The surface this minibinder covers on the UPF0102 protein Rcas_2007, from Roseiflexus castenholzii, is made of an arginine-rich helical face, neighbouring strands and a loop. Every structure here is computed, and every gain, loss or tie is an estimate rather than a measurement.

Target sequence: MTGRRTRLGDWGETMAARFLARRGYEVLARKWRCAAGEIDIVARHDGDLVFVEVRTRRGRDPGMAAESITNAKRARLMALADAFLAAHDLPSNTPWRIDVVAISVGLRAQEVSIEHIPYAVEEA

Starting binder: MKTREEIAEELKEKLEEAIEKASDDDFDALKEAYYFLMNDPDNEKYFKEDAKEAEEALEEFYSK

Predicted structure:
């Protein structure tokens, strides 16, 4: 049993999905997998496909939302996007982007925050 | 005859109490209910739904 699938991470994905749905995002898939890996959430908003990386941390981590996406991760996300388009019979020129949803969780009830960063892969 | 604010305050207090009693991820539904009821920027628009979810989360927690 791997530590990557923690209860905190699963909860964070549920929180992110609900947060996005309230804002008009249509959640198409969660934990979508292919040979290139797994993406936390796939959604549609205003004609774009949105591939969402969910980051969930306990305690203080003010830089979590701003953490850059490495070149290797970017390449993997592009492969995931291509695979998703093919698997769902979507045109290869379908517009898509990568977003981050960062969730911070403290010990007290009110210490939960969500930050949504659209276009998280575009540049540094 | 409770106002919306009175209902929200009662649910807030109940959620805070339940969360303090639950020390692990078993209280995830409680923290989710708290966030959307109290902290989400759109919470006023979704109050009726959020209050119902909070009541359900509390009922589930205390039914165990």
């Amino acid at each position: 049993m791997t530590g990557r699938r923690t209860r905190l991470g699963d909860w964070g994905e549920t929180m992110a999905a609900r947060f996005l749905a309230r804002r008009g995002y249509e959640v198409l898939a969660r934990k979508w997998r292919c040979a290139a890996g797994e993406i936390d959430i796939v959604a549609r908003h205003d004609g774009d496909l949105v591939f969402v990386e969910v980051r969930t941390r306990r305690g203080r981590d003010p830089g979590m939302a701003a953490e850059s996406i490495t070149n290797a991760k970017r390449a993997r996300l592009m492969a995931l996007a291509d695979a998703f388009l093919a698997a769902h019979d979507l045109p290869s020129n379908t517009p898509w982007r990568i977003d981050v949803v960062a969730i911070s969780v403290g010990l007290r009830a009110q210490e939960v925050s969500i930050e949504h960063i659209p276009y998280a892969v575009e540049e540094a | 005859m409770k106002t919306r604010e009175e209902i929200a305050e009662e649910l807030k207090e109940k959620l805070e109490e339940a969360i303090e009693k639950a020390s692990d991820d078993d209280f995830d539904a409680l923290k989710e209910a708290y966030y959307f009821l109290m902290n989400d920027p759109d919470n006023e628009k979704y109050f009726k739904e959020d209050a119902k979810e909070a009541e359900e989360a509390l009922e589930e927690f205390y039914s165990k």

Each mutant carries one binder mutation and is compared with the working design, the best-ranked sequence up to that point.

Q: Does Y35A make this a weaker binder of the target?

A: Yes, it is predicted to be far weaker. In the binder's second helix, Y35 rests against the target's M15, V112 and I114, whereas the alanine mutant cannot be docked reliably. The ring probably fills a nonpolar space between helix and strand that a methyl group cannot span.

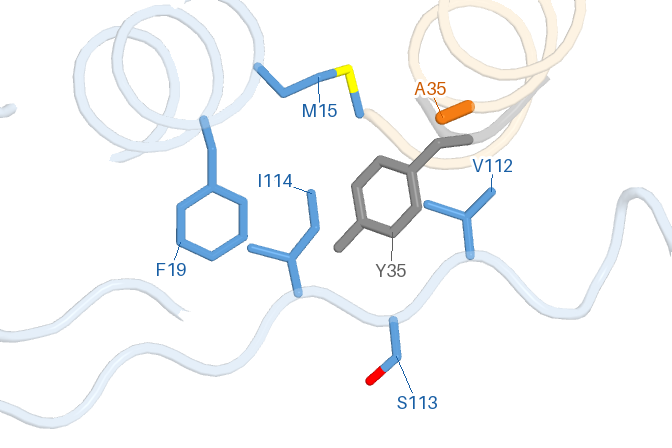
Y35A near target M15, V112 and I114, with the old side chain gray, the new one orange and target residues blue. Here and below, any dashes link polar atoms that lie close in one sampled model; some don't hold up in repeat predictions, and the text doesn't count them.

Q: Could you tell me whether I19V is likely to hurt the interaction?

A: No, it is predicted to help, and V19 enters the working design. Isoleucine at this first-helix position contacts A109 in the target's loop, while valine meets both R108 and A109. The shorter side chain may let the loop settle closer. Elsewhere, binder P41 gains a contact with target R23.

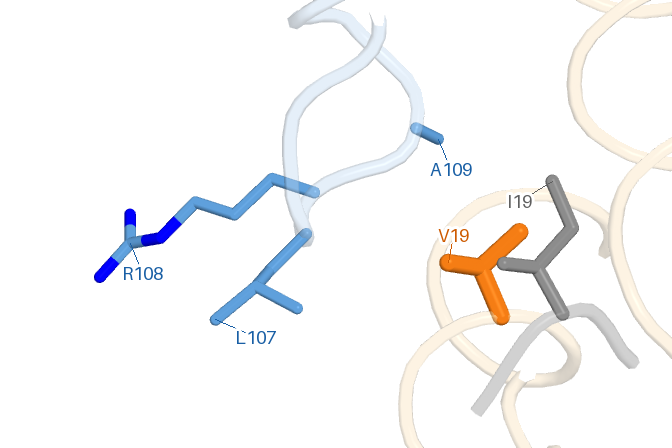
I19V beside target L107, R108 and A109.

Q: In what direction, if any, would P41W move binding?

A: Predicted binding stays about where it is, so proline is kept. P41, in a binder loop, lies against target R23. Tryptophan finds no lasting partner, and binder E32 loses a hydrogen bond to target W11. Neither lost contact seems to count for much.

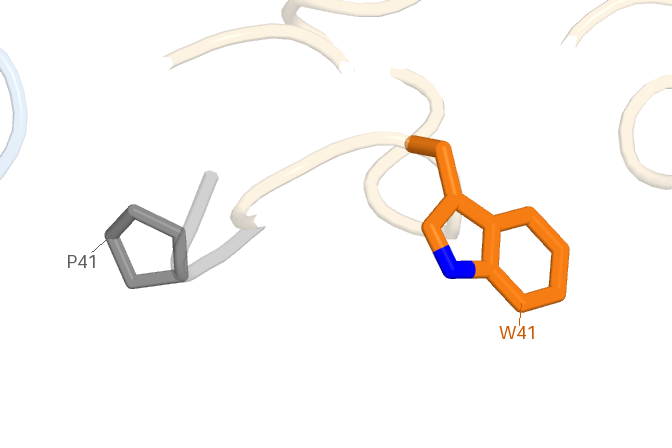
P41W, with the old binder overlaid on the new pose and no target residue near enough to draw.

Q: Up, down or flat: how does F27W affect binding?

A: Up, by prediction, and W27 is carried forward. F27, in the binder's second helix, only grazes target R58 and G106, but tryptophan nestles against L8, W11 and V105. Its larger ring plausibly buries enough nonpolar surface to outweigh what is lost: binder D28's salt bridge to target R58, and binder E32's hydrogen bond and packing with target W11.

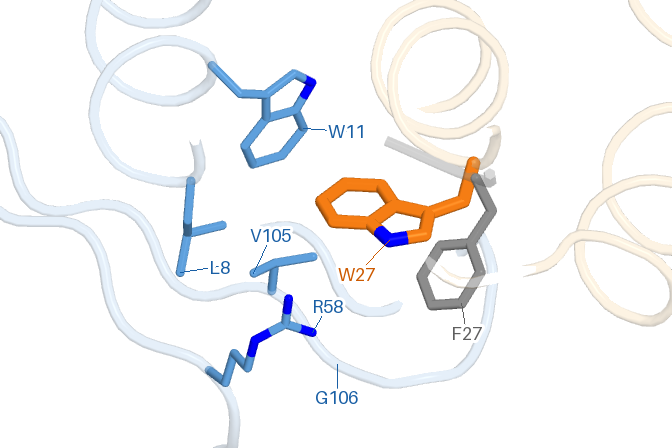
F27W among target L8, W11, R58, V105 and G106.

Q: Does W27L bring stronger binding than the working design has?

A: No, computed binding weakens sharply, and tryptophan stays. The contacts with target L8, W11 and V105 give way to an uncertain placement of the binder. Since phenylalanine also ranks below tryptophan, this patch appears to need a broad ring as well as nonpolar character.

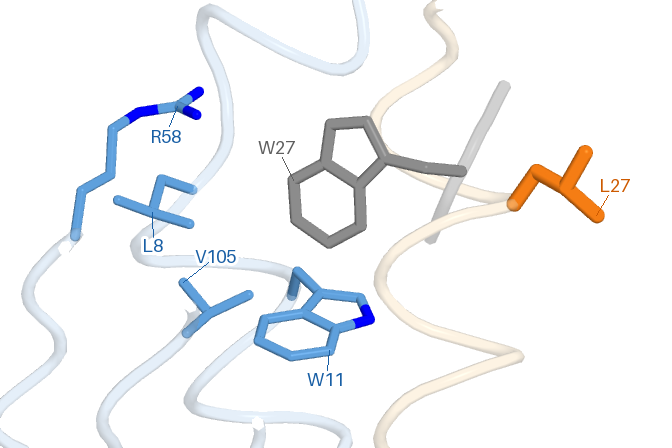
W27L overlaid on the earlier pose, with target L8, W11 and V105.

Q: Does N43Y weaken the binder's hold on the target?

A: Yes, the modelled hold is much weaker. N43, in the binder's third helix, only brushes target R22, yet with tyrosine no dependable complex emerges. So slight a contact does not explain the loss, though the bulky ring may crowd its surroundings.

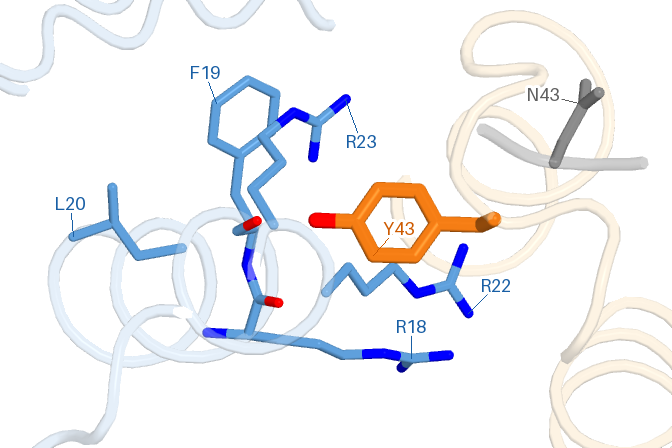
N43Y overlaid on the earlier pose, near target F19, R22 and R23.

Q: Would you mind saying whether L15Q is likely to hurt the interaction?

A: Yes, it is predicted to hurt badly. L15, in the binder's first helix, hardly reaches target A109, but the glutamine mutant has no clear docking position. One possibility is that leucine supports the binder's own core, where a polar amide would fit poorly.

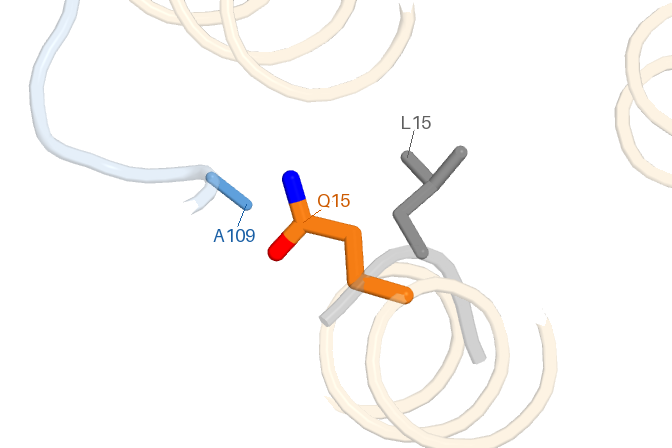
L15Q overlaid on the earlier pose, with target A109.

Q: Which way, if at all, would F36D move binding?

A: Steeply downward, in the prediction. From the binder's second helix, F36 lies among target M15, R18, F19 and R22, and with aspartate the binder cannot be placed with confidence. An acid might seem suited to those arginines, but it probably cannot replace a ring covering methionine, phenylalanine and the arginines' hydrocarbon stems.

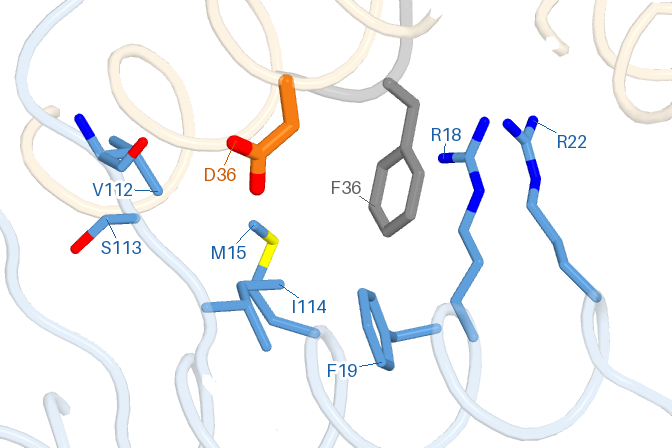
F36D overlaid on the earlier pose, among target M15, R18, F19 and R22.

Q: Is binding up, down or flat with Y34V?

A: Down, by a large computed margin. Y34, in the binder's second helix, leans on target A109 and Q110, while valine leaves the arrangement unresolved. Valine is likely too short to reach that loop, and its branching near the backbone may also suit the helix less well.

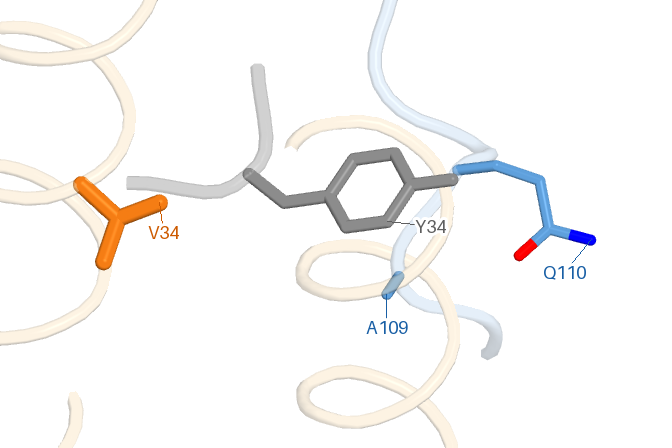
Y34V overlaid on the earlier pose, beside target A109 and Q110.

Q: Does D50L bind more strongly than the working design?

A: No, it is expected to bind far more weakly. D50, in the binder's third helix, forms salt bridges with target R18 and R22. Leucine offers these positive charges no partner, which may be why the mutant yields no convincing complex.

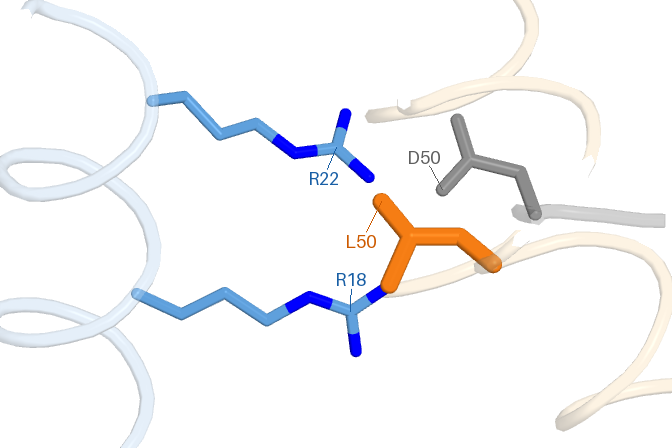
D50L overlaid on the earlier pose, facing target R18 and R22.

Q: Does D50Q make for a weaker binder?

A: Yes, a far weaker one by prediction, again without a trustworthy placement. Glutamine can form hydrogen bonds but cannot reproduce the salt bridges to target R18 and R22. Taken with leucine, it suggests that the position needs negative charge, and aspartate stays.

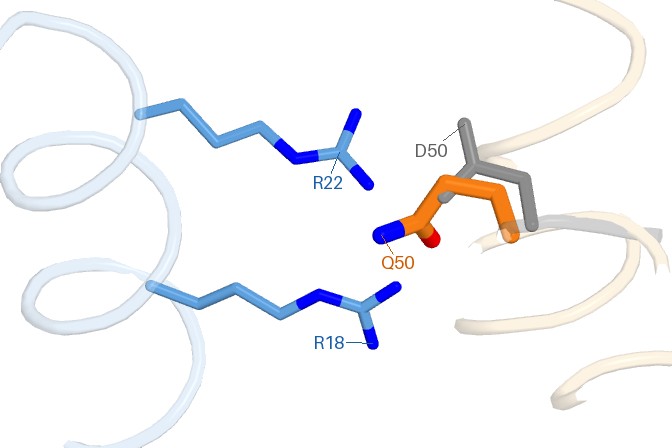
D50Q overlaid on the earlier pose, with target R18 and R22.

Q: Could you let me know whether D40V is likely to harm the interaction?

A: Yes, the predicted interaction is weaker. Binder loop residue D40, paired with target R22 at the start, forms a salt bridge with R23 in the working design. Valine merely skims R22, and the binder shifts. Its W27 loses target L8 and W11, although its E32 gains packing and a hydrogen bond with W11, and its E49 a salt bridge with R22. Unseating W27 may be the main cost.

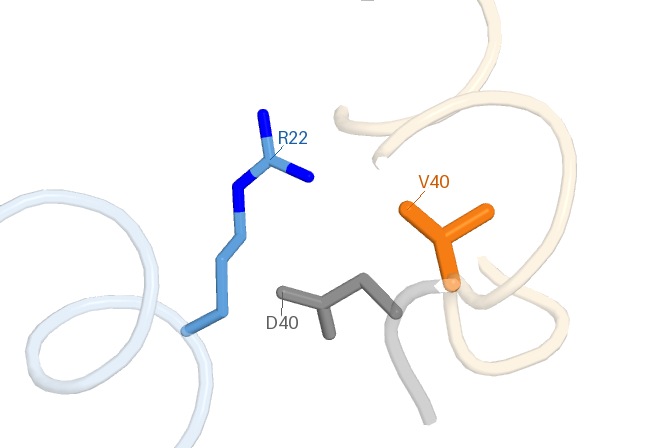
D40V near target R22, with the old binder overlaid on the new pose.

Q: In what direction, if any, does D40G shift binding?

A: Computed binding stays roughly level, and D40 is retained. Glycine gives up the salt bridge to target R23 and makes no consistent contact, while binder F36 loses touch with target R22. The bridge therefore looks dispensable, and valine's penalty more likely comes from its branched shape in this loop.

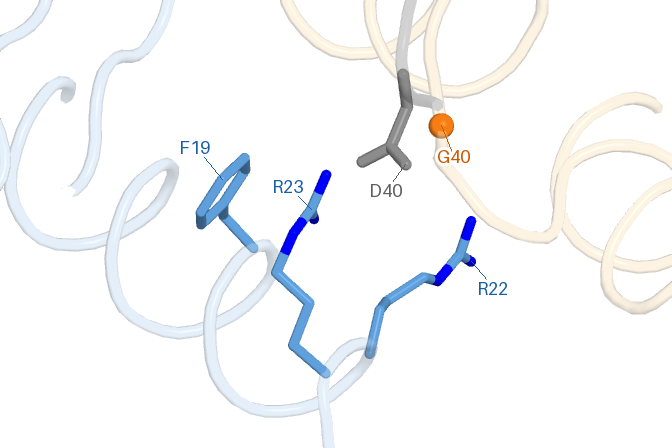
D40G with target F19, R22 and R23.

Q: Up, down or flat: what does E16R do to binding?

A: Far down, as modelled. E16, in the binder's first helix, has only glancing contact with target A109 and Q110, and the arginine mutant has no well-defined bound position. Those contacts do not account for the drop, though reversing a charge near an arginine-rich target could cause repulsion.

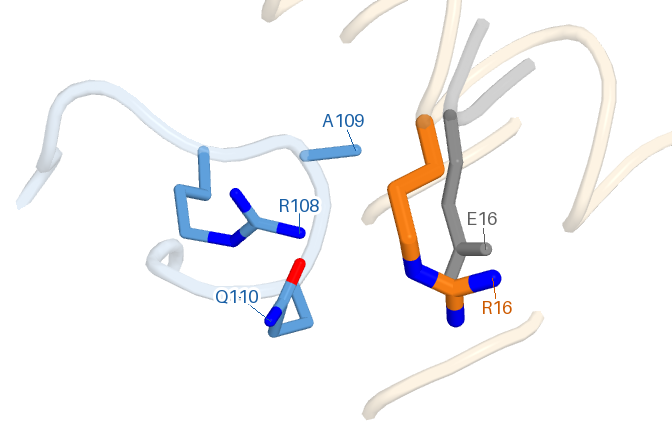
E16R overlaid on the earlier pose, near target R108, A109 and Q110.

Q: Does Y46Q strengthen binding relative to the working design?

A: No, predicted binding falls greatly. Y46, in the binder's third helix, presses against target R22 and hydrogen-bonds to its backbone. With glutamine the docking becomes unreliable, perhaps because an amide lacks both the ring's flat surface and the reach of its hydroxyl.

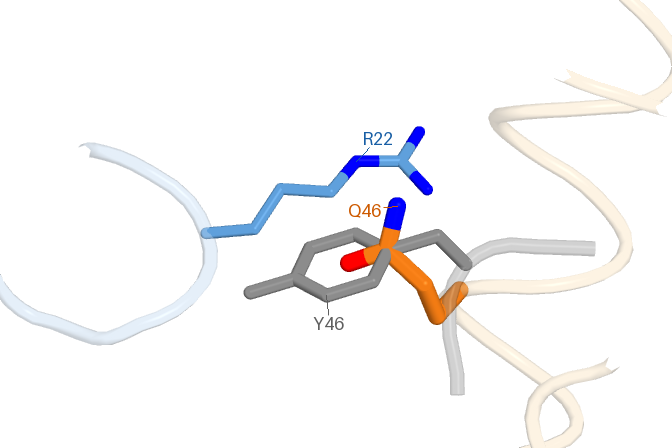
Y46Q overlaid on the earlier pose, beside target R22.

Q: Does D28Y make this a weaker binder?

A: No, it is predicted to be a stronger one, and it becomes the working design. D28, in the binder's second helix, touches target W11 and hydrogen-bonds to it through the binder backbone. Tyrosine keeps both interactions and adds target R7 and L8, probably extending the buried patch beside binder W27. Binder E49 also gains a salt bridge to target R22.

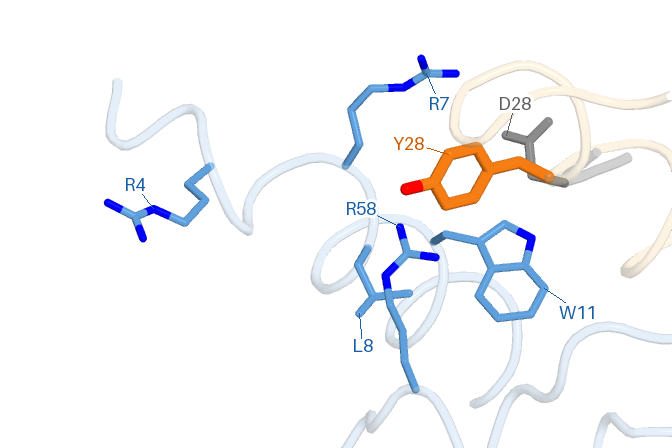
D28Y with target R7, L8 and W11.

The best design overall combines I19V, F27W and D28Y. It ranks far above the start, and its interface is predicted with confidence.

Final binder: MKTREEIAEELKEKLEEAVEKASDDDWYALKEAYYFLMNDPDNEKYFKEDAKEAEEALEEFYSK

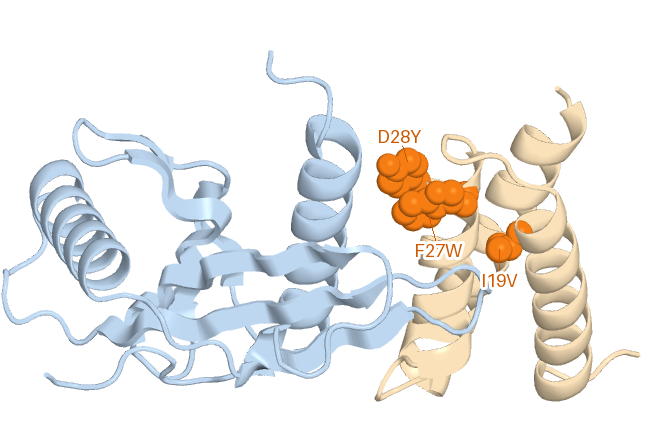
The final complex, with the target pale blue, the binder pale orange and side chains that differ from the start as orange spheres.

Q: What does this target want from a binder?

A: The predictions favor large aromatic side chains along the binder's second helix. W27 and Y28 cover the target's L8 and W11, Y34 meets its loop, and Y35 and F36 cover the surface around its M15. A compact valine at binder position 19 suits the target's R108 and A109. On the third helix, the predictions favor Y46 against target R22 and a negative charge at position 50 for R18 and R22, with binder E49 and E53 adding salt bridges.

They disfavor shrinking the interface aromatics or neutralizing binder D50. Light contact is no guarantee that a position is free to change, as L15Q, E16R and N43Y show. The binder's loop is more forgiving, accepting glycine at 40 or tryptophan at 41 without clear gain, but valine at 40 is best avoided.